# Antibody substitutions against a DNA ligase D phosphoesterase domain

The target was a DNA ligase D 3'-phosphoesterase domain-containing protein from Planctomycetota.

Target sequence: MNGNRFVVQEHTTPEGIHWDLMLERDGVLLTFRLEDEPAQSLGHTVRAVKIFDHPLRFLTYEGPVQKGTGNVRIADRGAYECRSQSEDLLALALDGIVLRGDFTLTRIEGDEWRFSAQNAHERG

Starting Fv, with heavy (HC) and light (LC) chains each numbered sequentially: VH: QVQLVQSGAEVKKPGASVKVSCKASGYNFLDIILHWVRQAPGQGLEYMGWIVPVDDFTNYAQKFQGRVTMTRDTSISTVYMEVRRLRSDDTAVYYCATTDLPKGVWGQGTLVTVSS VL: DIVMTQSPSSLSASVGDRVTITCRASQNVSNRLHWYQHEPGKAPKLLIYAANTLHGGVTSRFSGSGSGTDFTLTISTLQPEDFATYYCLQSNSRPRTFGGGTKVDIK

Structure prediction before any mutation:
Amino acid sequence: MNGNRFVVQEHTTPEGIHWDLMLERDGVLLTFRLEDEPAQSLGHTVRAVKIFDHPLRFLTYEGPVQKGTGNVRIADRGAYECRSQSEDLLALALDGIVLRGDFTLTRIEGDEWRFSAQNAHERG
Amino acid sequence: QVQLVQSGAEVKKPGASVKVSCKASGYNFLDIILHWVRQAPGQGLEYMGWIVPVDDFTNYAQKFQGRVTMTRDTSISTVYMEVRRLRSDDTAVYYCATTDLPKGVWGQGTLVTVSS
Amino acid sequence: DIVMTQSPSSLSASVGDRVTITCRASQNVSNRLHWYQHEPGKAPKLLIYAANTLHGGVTSRFSGSGSGTDFTLTISTLQPEDFATYYCLQSNSRPRTFGGGTKVDIK
Repeated sequence: MNGNRFVVQEHTTPEGIHWDLMLERDGVLLTFRLEDEPAQSLGHTVRAVKIFDHPLRFLTYEGPVQKGTGNVRIADRGAYECRSQSEDLLALALDGIVLRGDFTLTRIEGDEWRFSAQNAHERG
Repeated sequence: QVQLVQSGAEVKKPGASVKVSCKASGYNFLDIILHWVRQAPGQGLEYMGWIVPVDDFTNYAQKFQGRVTMTRDTSISTVYMEVRRLRSDDTAVYYCATTDLPKGVWGQGTLVTVSS
Repeated sequence: DIVMTQSPSSLSASVGDRVTITCRASQNVSNRLHWYQHEPGKAPKLLIYAANTLHGGVTSRFSGSGSGTDFTLTISTLQPEDFATYYCLQSNSRPRTFGGGTKVDIK
């Protein structure tokens, strides 16, 4: 573990709820917007969009955002290890309260990604 | 680190299929993504597609959609790339490769010759 | 498919020359543009990734620049071992596509 932290921010807006997986790297939070609850990644693939990096204060911040029209709360937090990375793949070991174990982020196209737990019992 | 060792050269007739293997060693097979690239004689490099071994997710270039299938066997850390309905212009050297940082690794290449 | 246009298709240069190769994408590929060196009989070798990042173990006489649609590979001081064909590859949009290549002949 290289002292890298992660957080999942649950962002509630008038339009709905989304979750931002934020990985501390190089002084910023590498951020992936998940299209479903993070716990769903334990059983199936969750679609994700890579968005702009966030400042480190989001590792602990909860409260209003978007000039008060939205609100964030921390849905998960912990340490992570990047076991492998390429332009198109991050192999992650997450040690959170909810997300614990081995996960992958895989780039499909542009900023469109997938997020899922690795399955050690592959049917192949 | 990661080594990619491909199956040997193949000679096929038009209309047949070929299945090239690429065995990864040295790293956790489930932590990499494998790409396939080919080069026909006198031509440039041509990208074919990729497979994510951990969950068998694949992507194929449009030219190969419907003719190419990539699969994996995680128990032997091996990816397969199959080209069906071979034509003479499928004669090429086929490479598998990773792009993991800080460096990618390429297989040694597999010559597939399609001739009557 | 994104078309990658390389220029020139071939060139001849002397040892010690500065060589510049360009690659133009038919649409924006951000910084997801990579440069490969390919010698006949060998696997391609990554030189530069993400437009301007030198791959580990690659000599610093290679450099890359550009973003969006226009990219350049530069060899600052051509050496005899740089005889090869050079390819750009975009990885921003499916499918990944190579440029047509630039063959560098050493005089």

All structures were computer models, and effects on binding were predicted from them, not measured.

## Step 1

With HC Leu101→Arg, LC His34→Tyr and LC Ser93→Gly, computed binding fell sharply. In CDR-H3, the leucine had packed against target Gln85 and Ser86 and shared a backbone hydrogen bond with Gln85, while the CDR-L1 histidine had hydrogen-bonded to target Glu87. The variant could not be placed reliably, so the starting design remained the parent.

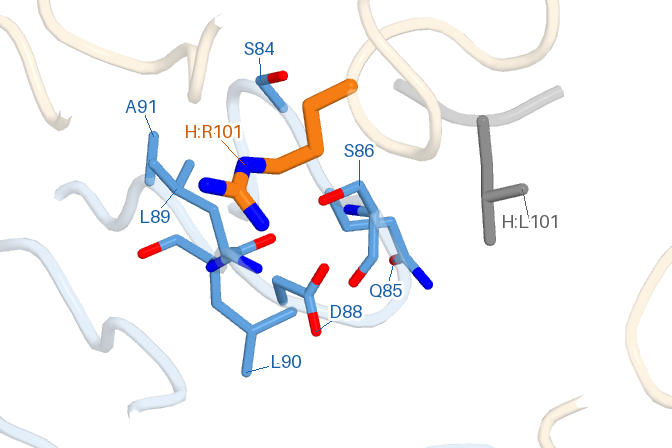
HC Leu101→Arg overlaid on the parent's pose near target Gln85 and Ser86, with the old side chain gray, the new orange and the target blue. Here and below, any dashes link polar atoms that lie close in one sampled model; only those that persist from model to model count as bonds in the text.

## Step 2

HC Leu30→His, LC Arg32→Gln and LC Asn92→Glu were predicted to make binding much worse. No dependable pose emerged. Removing the arginine's salt bridge to target Asp111 while adding a negative charge nearby may have suited this acidic loop poorly.

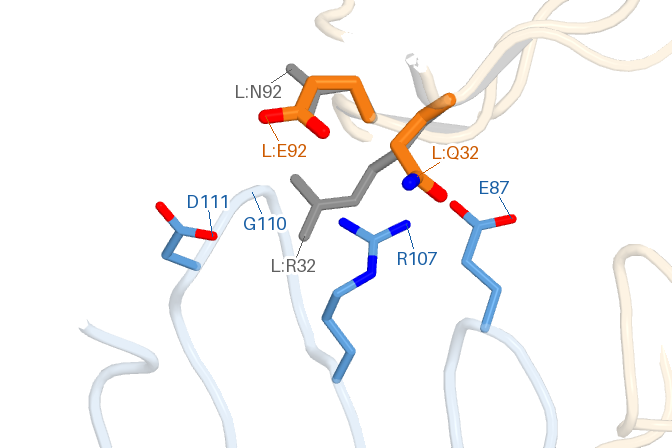
LC Arg32→Gln and Asn92→Glu overlaid on the parent's pose beside target Arg107, Gly110 and Asp111.

## Step 3

Combining HC Asp31→Arg, HC Leu101→Tyr and LC Asn92→Gln lowered computed binding. The CDR-H1 aspartate had hydrogen-bonded to target Ser84 and Gln118. Reversing its charge near target Arg83 was a possible liability, but the new pose was too uncertain to tell.

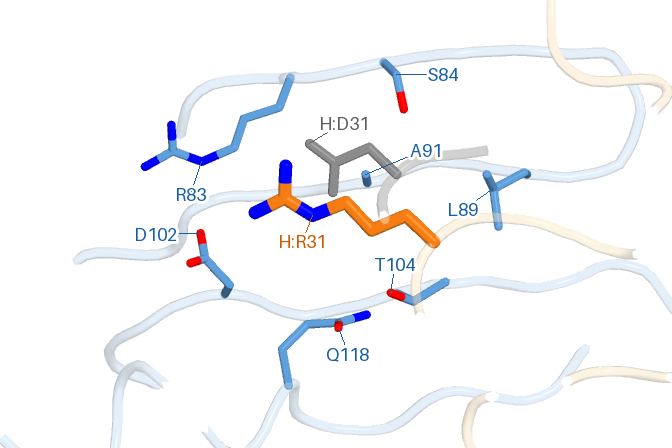
HC Asp31→Arg among target Arg83, Ser84 and Gln118.

## Step 4

With HC Val54→Phe and LC Asn92→Gln, the modelled interface improved greatly, and this design became the parent. In CDR-H2, valine had reached target Thr104 and Gln118; phenylalanine also covered Asp102, Phe103, Ser116 and Ala117. Neighbouring HC Asp55 gained a hydrogen bond to target Ser116. In CDR-L3, glutamine kept the backbone bond to target Gly110 but lost that to Arg107. A broad ring lying across the target's strands seemed the likelier benefit, although neither substitution was tested alone.

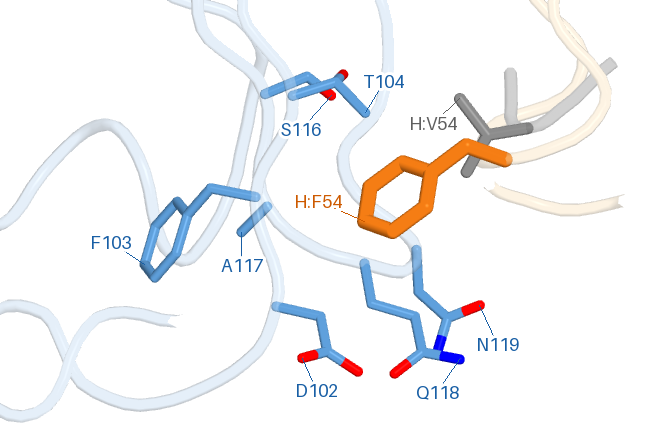
HC Val54→Phe with target Asp102, Phe103, Thr104 and Ser116 to Gln118.

## Step 5

HC Leu30→Asn with LC Arg32→Tyr sent computed binding far down. In the new parent, the arginine formed a salt bridge with target Glu87. Tyrosine packed against target Arg107 and Gly110 and hydrogen-bonded to Asp111, apparently a poor exchange for the charge pair. HC position 30 only grazed target Gln118 either way.

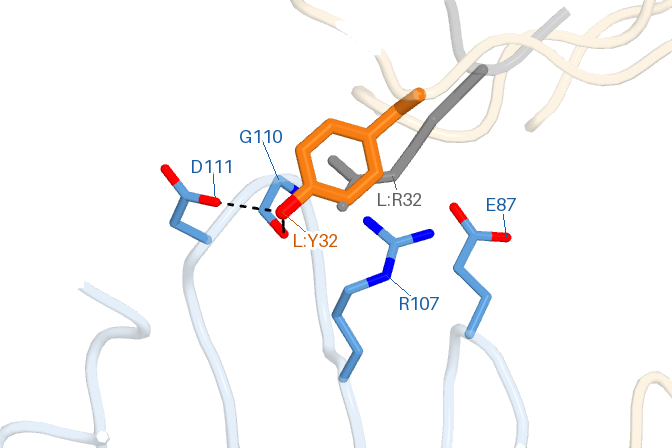
LC Arg32→Tyr beside target Glu87, Arg107, Gly110 and Asp111.

## Step 6

The modelled interface deteriorated badly with LC Gln92→Leu and LC Arg96→Gln, both in CDR-L3. Leucine's backbone bonded to target Arg107 instead of Gly110. Removing the arginine relieved a like-charge encounter with target Arg107 but sacrificed a salt bridge to Asp88, which probably mattered more.

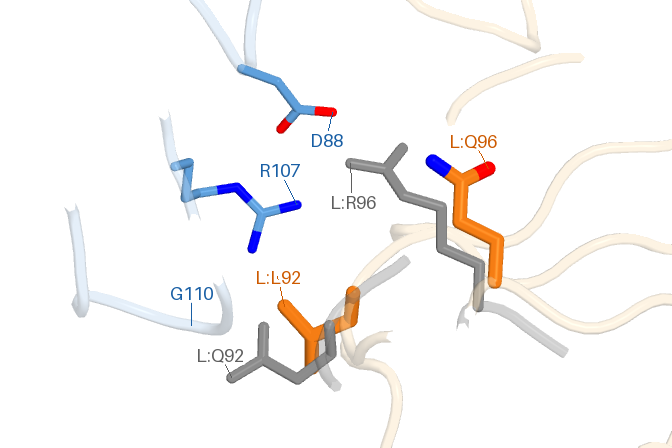
LC Gln92→Leu and Arg96→Gln near target Asp88, Arg107 and Gly110.

## Step 7

A variant carrying HC Phe54→Tyr, HC Asp100→Tyr and LC Ser93→Gln was predicted to bind far worse. The aspartate had hydrogen-bonded to target Ser86 and the backbone of Glu87 and Asp88. A bulky ring there, or an added hydroxyl at HC position 54, might have disrupted the fit, but no trustworthy pose was available to check.

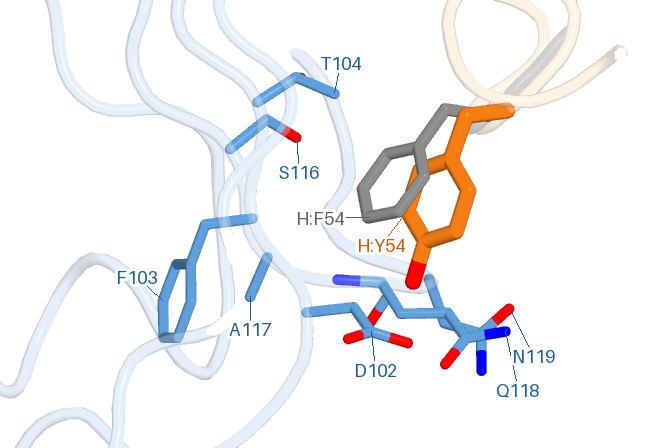
HC Phe54→Tyr overlaid on the parent's pose against target Asp102, Thr104 and Gln118.

## Step 8

HC Phe57→Tyr, LC Arg32→Lys and LC His34→Tyr raised computed binding, and all were carried forward. The histidine had only brushed target Glu87 in the parent, whereas LC Tyr34 hydrogen-bonded to it. Lysine preserved the salt bridge to target Glu87 but lost a hydrogen bond to Gly110, and HC Tyr57 still rested against target Arg114. The longer reach of LC Tyr34 was a plausible contributor, though it was never isolated.

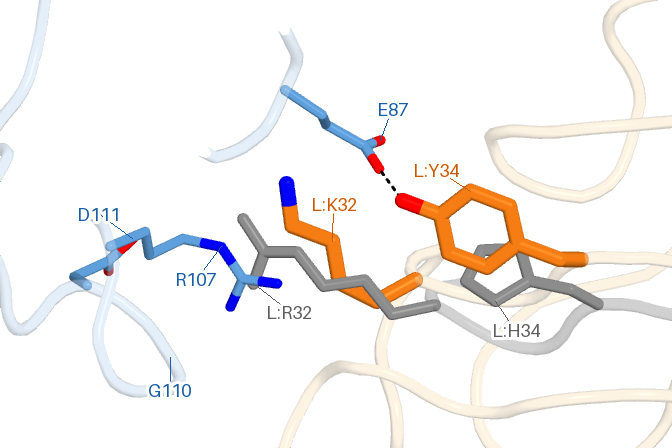
LC Arg32→Lys and His34→Tyr around target Glu87 and Arg107.

## Step 9

Computed binding dropped steeply with HC Asp100→Glu, HC Leu101→Ile and LC Ser91→Pro. The serine had hydrogen-bonded to target Arg107 through both backbone and side chain. Proline lacks the hydroxyl and constrains the backbone, while isoleucine's branching could have disturbed packing on target Ser86 and Glu87. Without a reliable pose, both explanations stayed tentative.

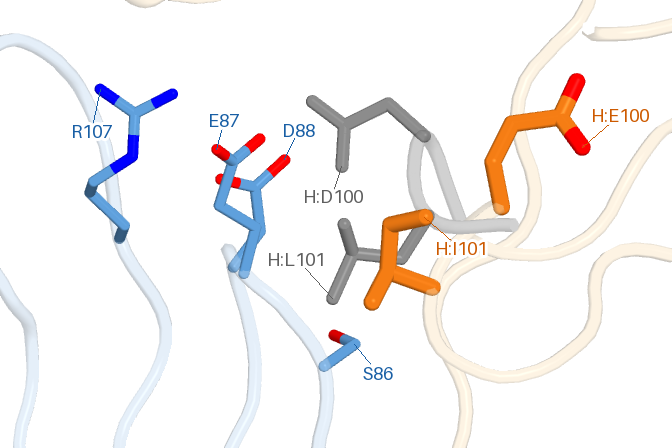
HC Asp100→Glu and Leu101→Ile overlaid on the parent's pose near target Ser86, Glu87 and Asp88.

## Step 10

HC Asp100→Tyr, HC Leu101→Trp and LC Ser93→Gly made the modelled interface much worse. No convincing placement was found. Two large aromatics may have overcrowded CDR-H3 where it met target Ser86, Glu87 and Asp88.

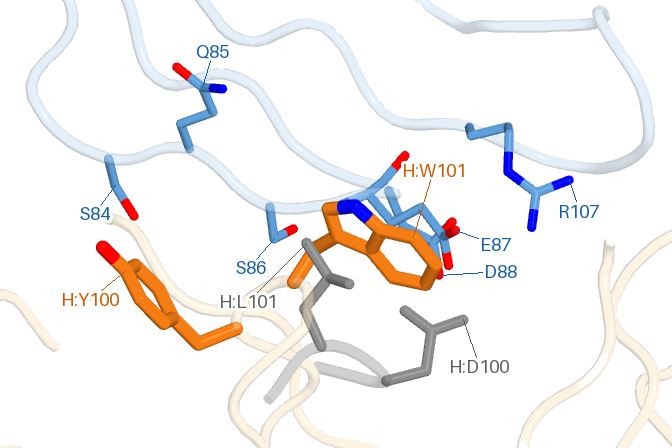
HC Asp100→Tyr and Leu101→Trp overlaid on the parent's pose along target Ser84 to Asp88.

## Step 11

With HC Ile33→His, HC Trp50→Phe and LC Lys32→Tyr, the antibody was predicted to bind far worse. Histidine lost isoleucine's packing on target Asp88 and Leu89, and the smaller phenylalanine gave up most of tryptophan's contact with Thr106 and Ile108. Tyrosine again forfeited the salt bridge to target Glu87. The pose shifted, and HC Asp31 lost its hold on target Arg83 and Ser84.

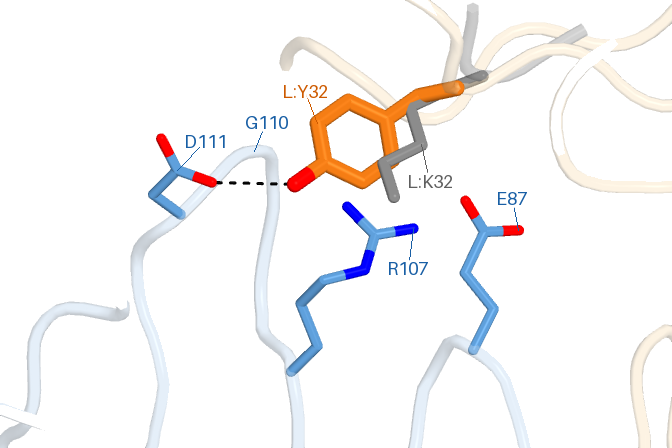
LC Lys32→Tyr with target Glu87, Arg107, Gly110 and Asp111.

## Step 12

LC Ala50→Gly left computed binding essentially unchanged and was not kept. This CDR-L2 alanine had only skimmed target Glu87, and glycine made no consistent contact, suggesting that the methyl group contributed little.

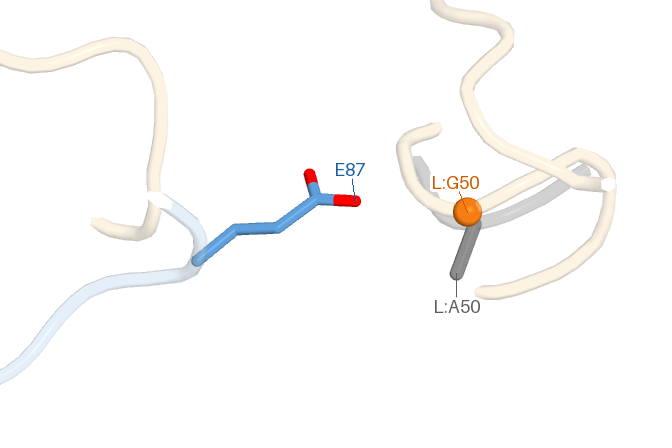
LC Ala50→Gly beside target Glu87.

## Step 13

HC Asp100→Glu alone improved the modelled interface, giving a new parent. The aspartate had sat close to the like charge of target Asp88. One methylene longer, glutamate escaped that pairing, packed against target Gln85, Ser86 and Leu89, and hydrogen-bonded to Ser86. The loss in step 9 therefore probably arose from its companion substitutions or their combination with it.

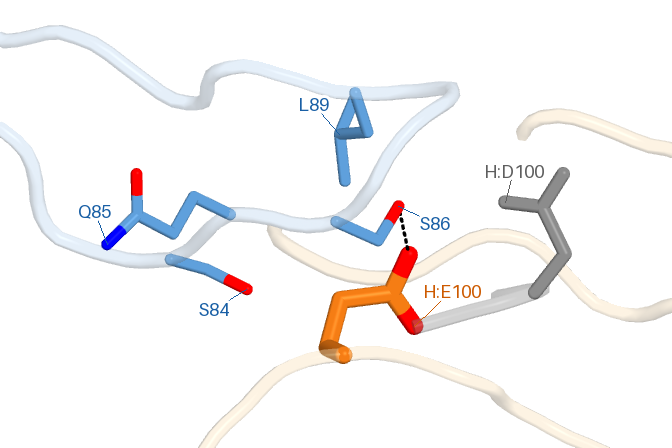
HC Asp100→Glu near target Gln85, Ser86 and Leu89, with the old binder overlaid on the new pose.

## Step 14

LC Tyr34→Ser, LC Ser91→Gly and LC Ser93→Gly cut computed binding severely. In the parent, the tyrosine packed on target Glu87 and now hydrogen-bonded to Asp88, while LC Ser91 held target Arg107. The variant's pose was unresolved, but shorter side chains likely surrendered contacts, and two glycines may have loosened CDR-L3.

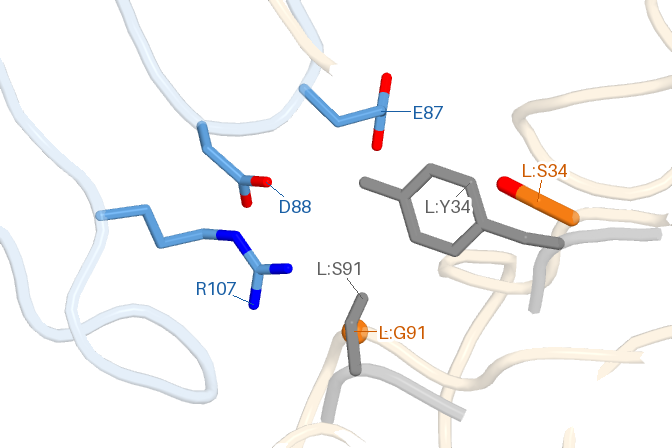
LC Tyr34→Ser and Ser91→Gly overlaid on the parent's pose by target Glu87, Asp88 and Arg107.

## Step 15

HC Tyr57→Phe with HC Leu101→Phe was predicted to bind about as well as the parent, which was retained. HC Phe57 added packing on target Ile108, while HC Phe101 kept the backbone bond to target Gln85 but lost the packing there. These changes may have been small or may have cancelled.

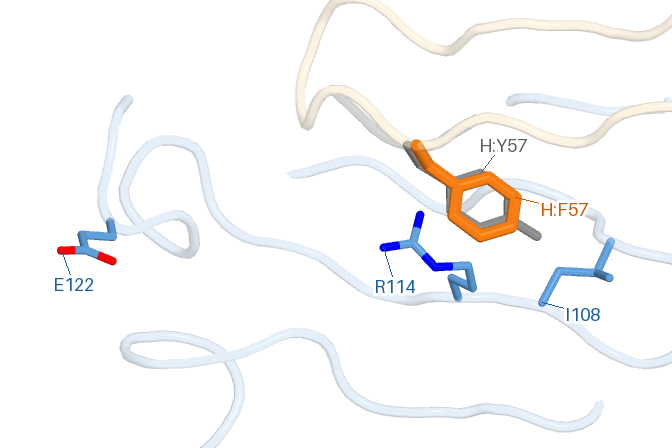
HC Tyr57→Phe near target Ile108 and Arg114.

## What the predictions favored

The best design came from step 13 and was predicted to bind far better than the start. It carried HC Val54→Phe, Phe57→Tyr and Asp100→Glu, with LC Arg32→Lys, His34→Tyr and Asn92→Gln.

Final sequences: VH: QVQLVQSGAEVKKPGASVKVSCKASGYNFLDIILHWVRQAPGQGLEYMGWIVPFDDYTNYAQKFQGRVTMTRDTSISTVYMEVRRLRSDDTAVYYCATTELPKGVWGQGTLVTVSS VL: DIVMTQSPSSLSASVGDRVTITCRASQNVSNKLYWYQHEPGKAPKLLIYAANTLHGGVTSRFSGSGSGTDFTLTISTLQPEDFATYYCLQSQSRPRTFGGGTKVDIK

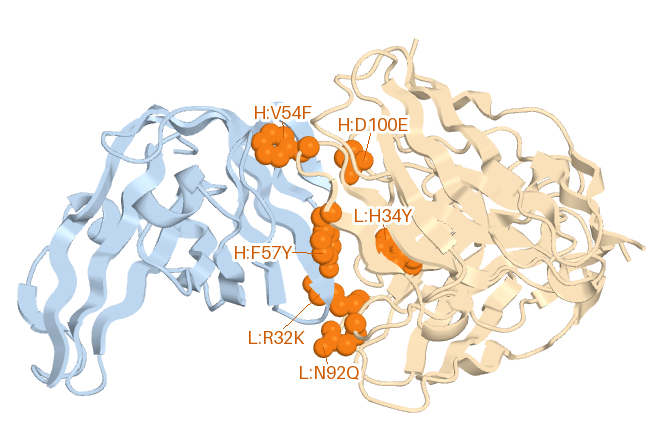
The final complex, with the target pale blue, the binder pale orange and the substituted side chains as orange spheres.

On the target's strands, the predictions favored aromatic packing: HC Phe54 across target Thr104 and its neighbours, HC Trp50 on Ile108, and tyrosine or phenylalanine at HC position 57 on Arg114. Acidic HC Asp31 and Asp55 paired with target Arg83 and Arg114, respectively. In CDR-H3, the models preferred HC Glu100 reaching target Ser86, with the backbone of HC position 101 bonded to Gln85.

At the target's acidic Glu87 and Asp88, they favored positive charges at LC positions 32 and 96, with LC Tyr34 as a hydrogen-bond donor. LC Ser91, Gln92 and Arg94 held target Arg107 to Gly110 through hydrogen bonds and a salt bridge.

The changes to avoid, all inferred from combined substitutions, were neutralizing LC position 32 or 96, putting tyrosine at HC position 100, and replacing LC Ser91 with proline or glycine.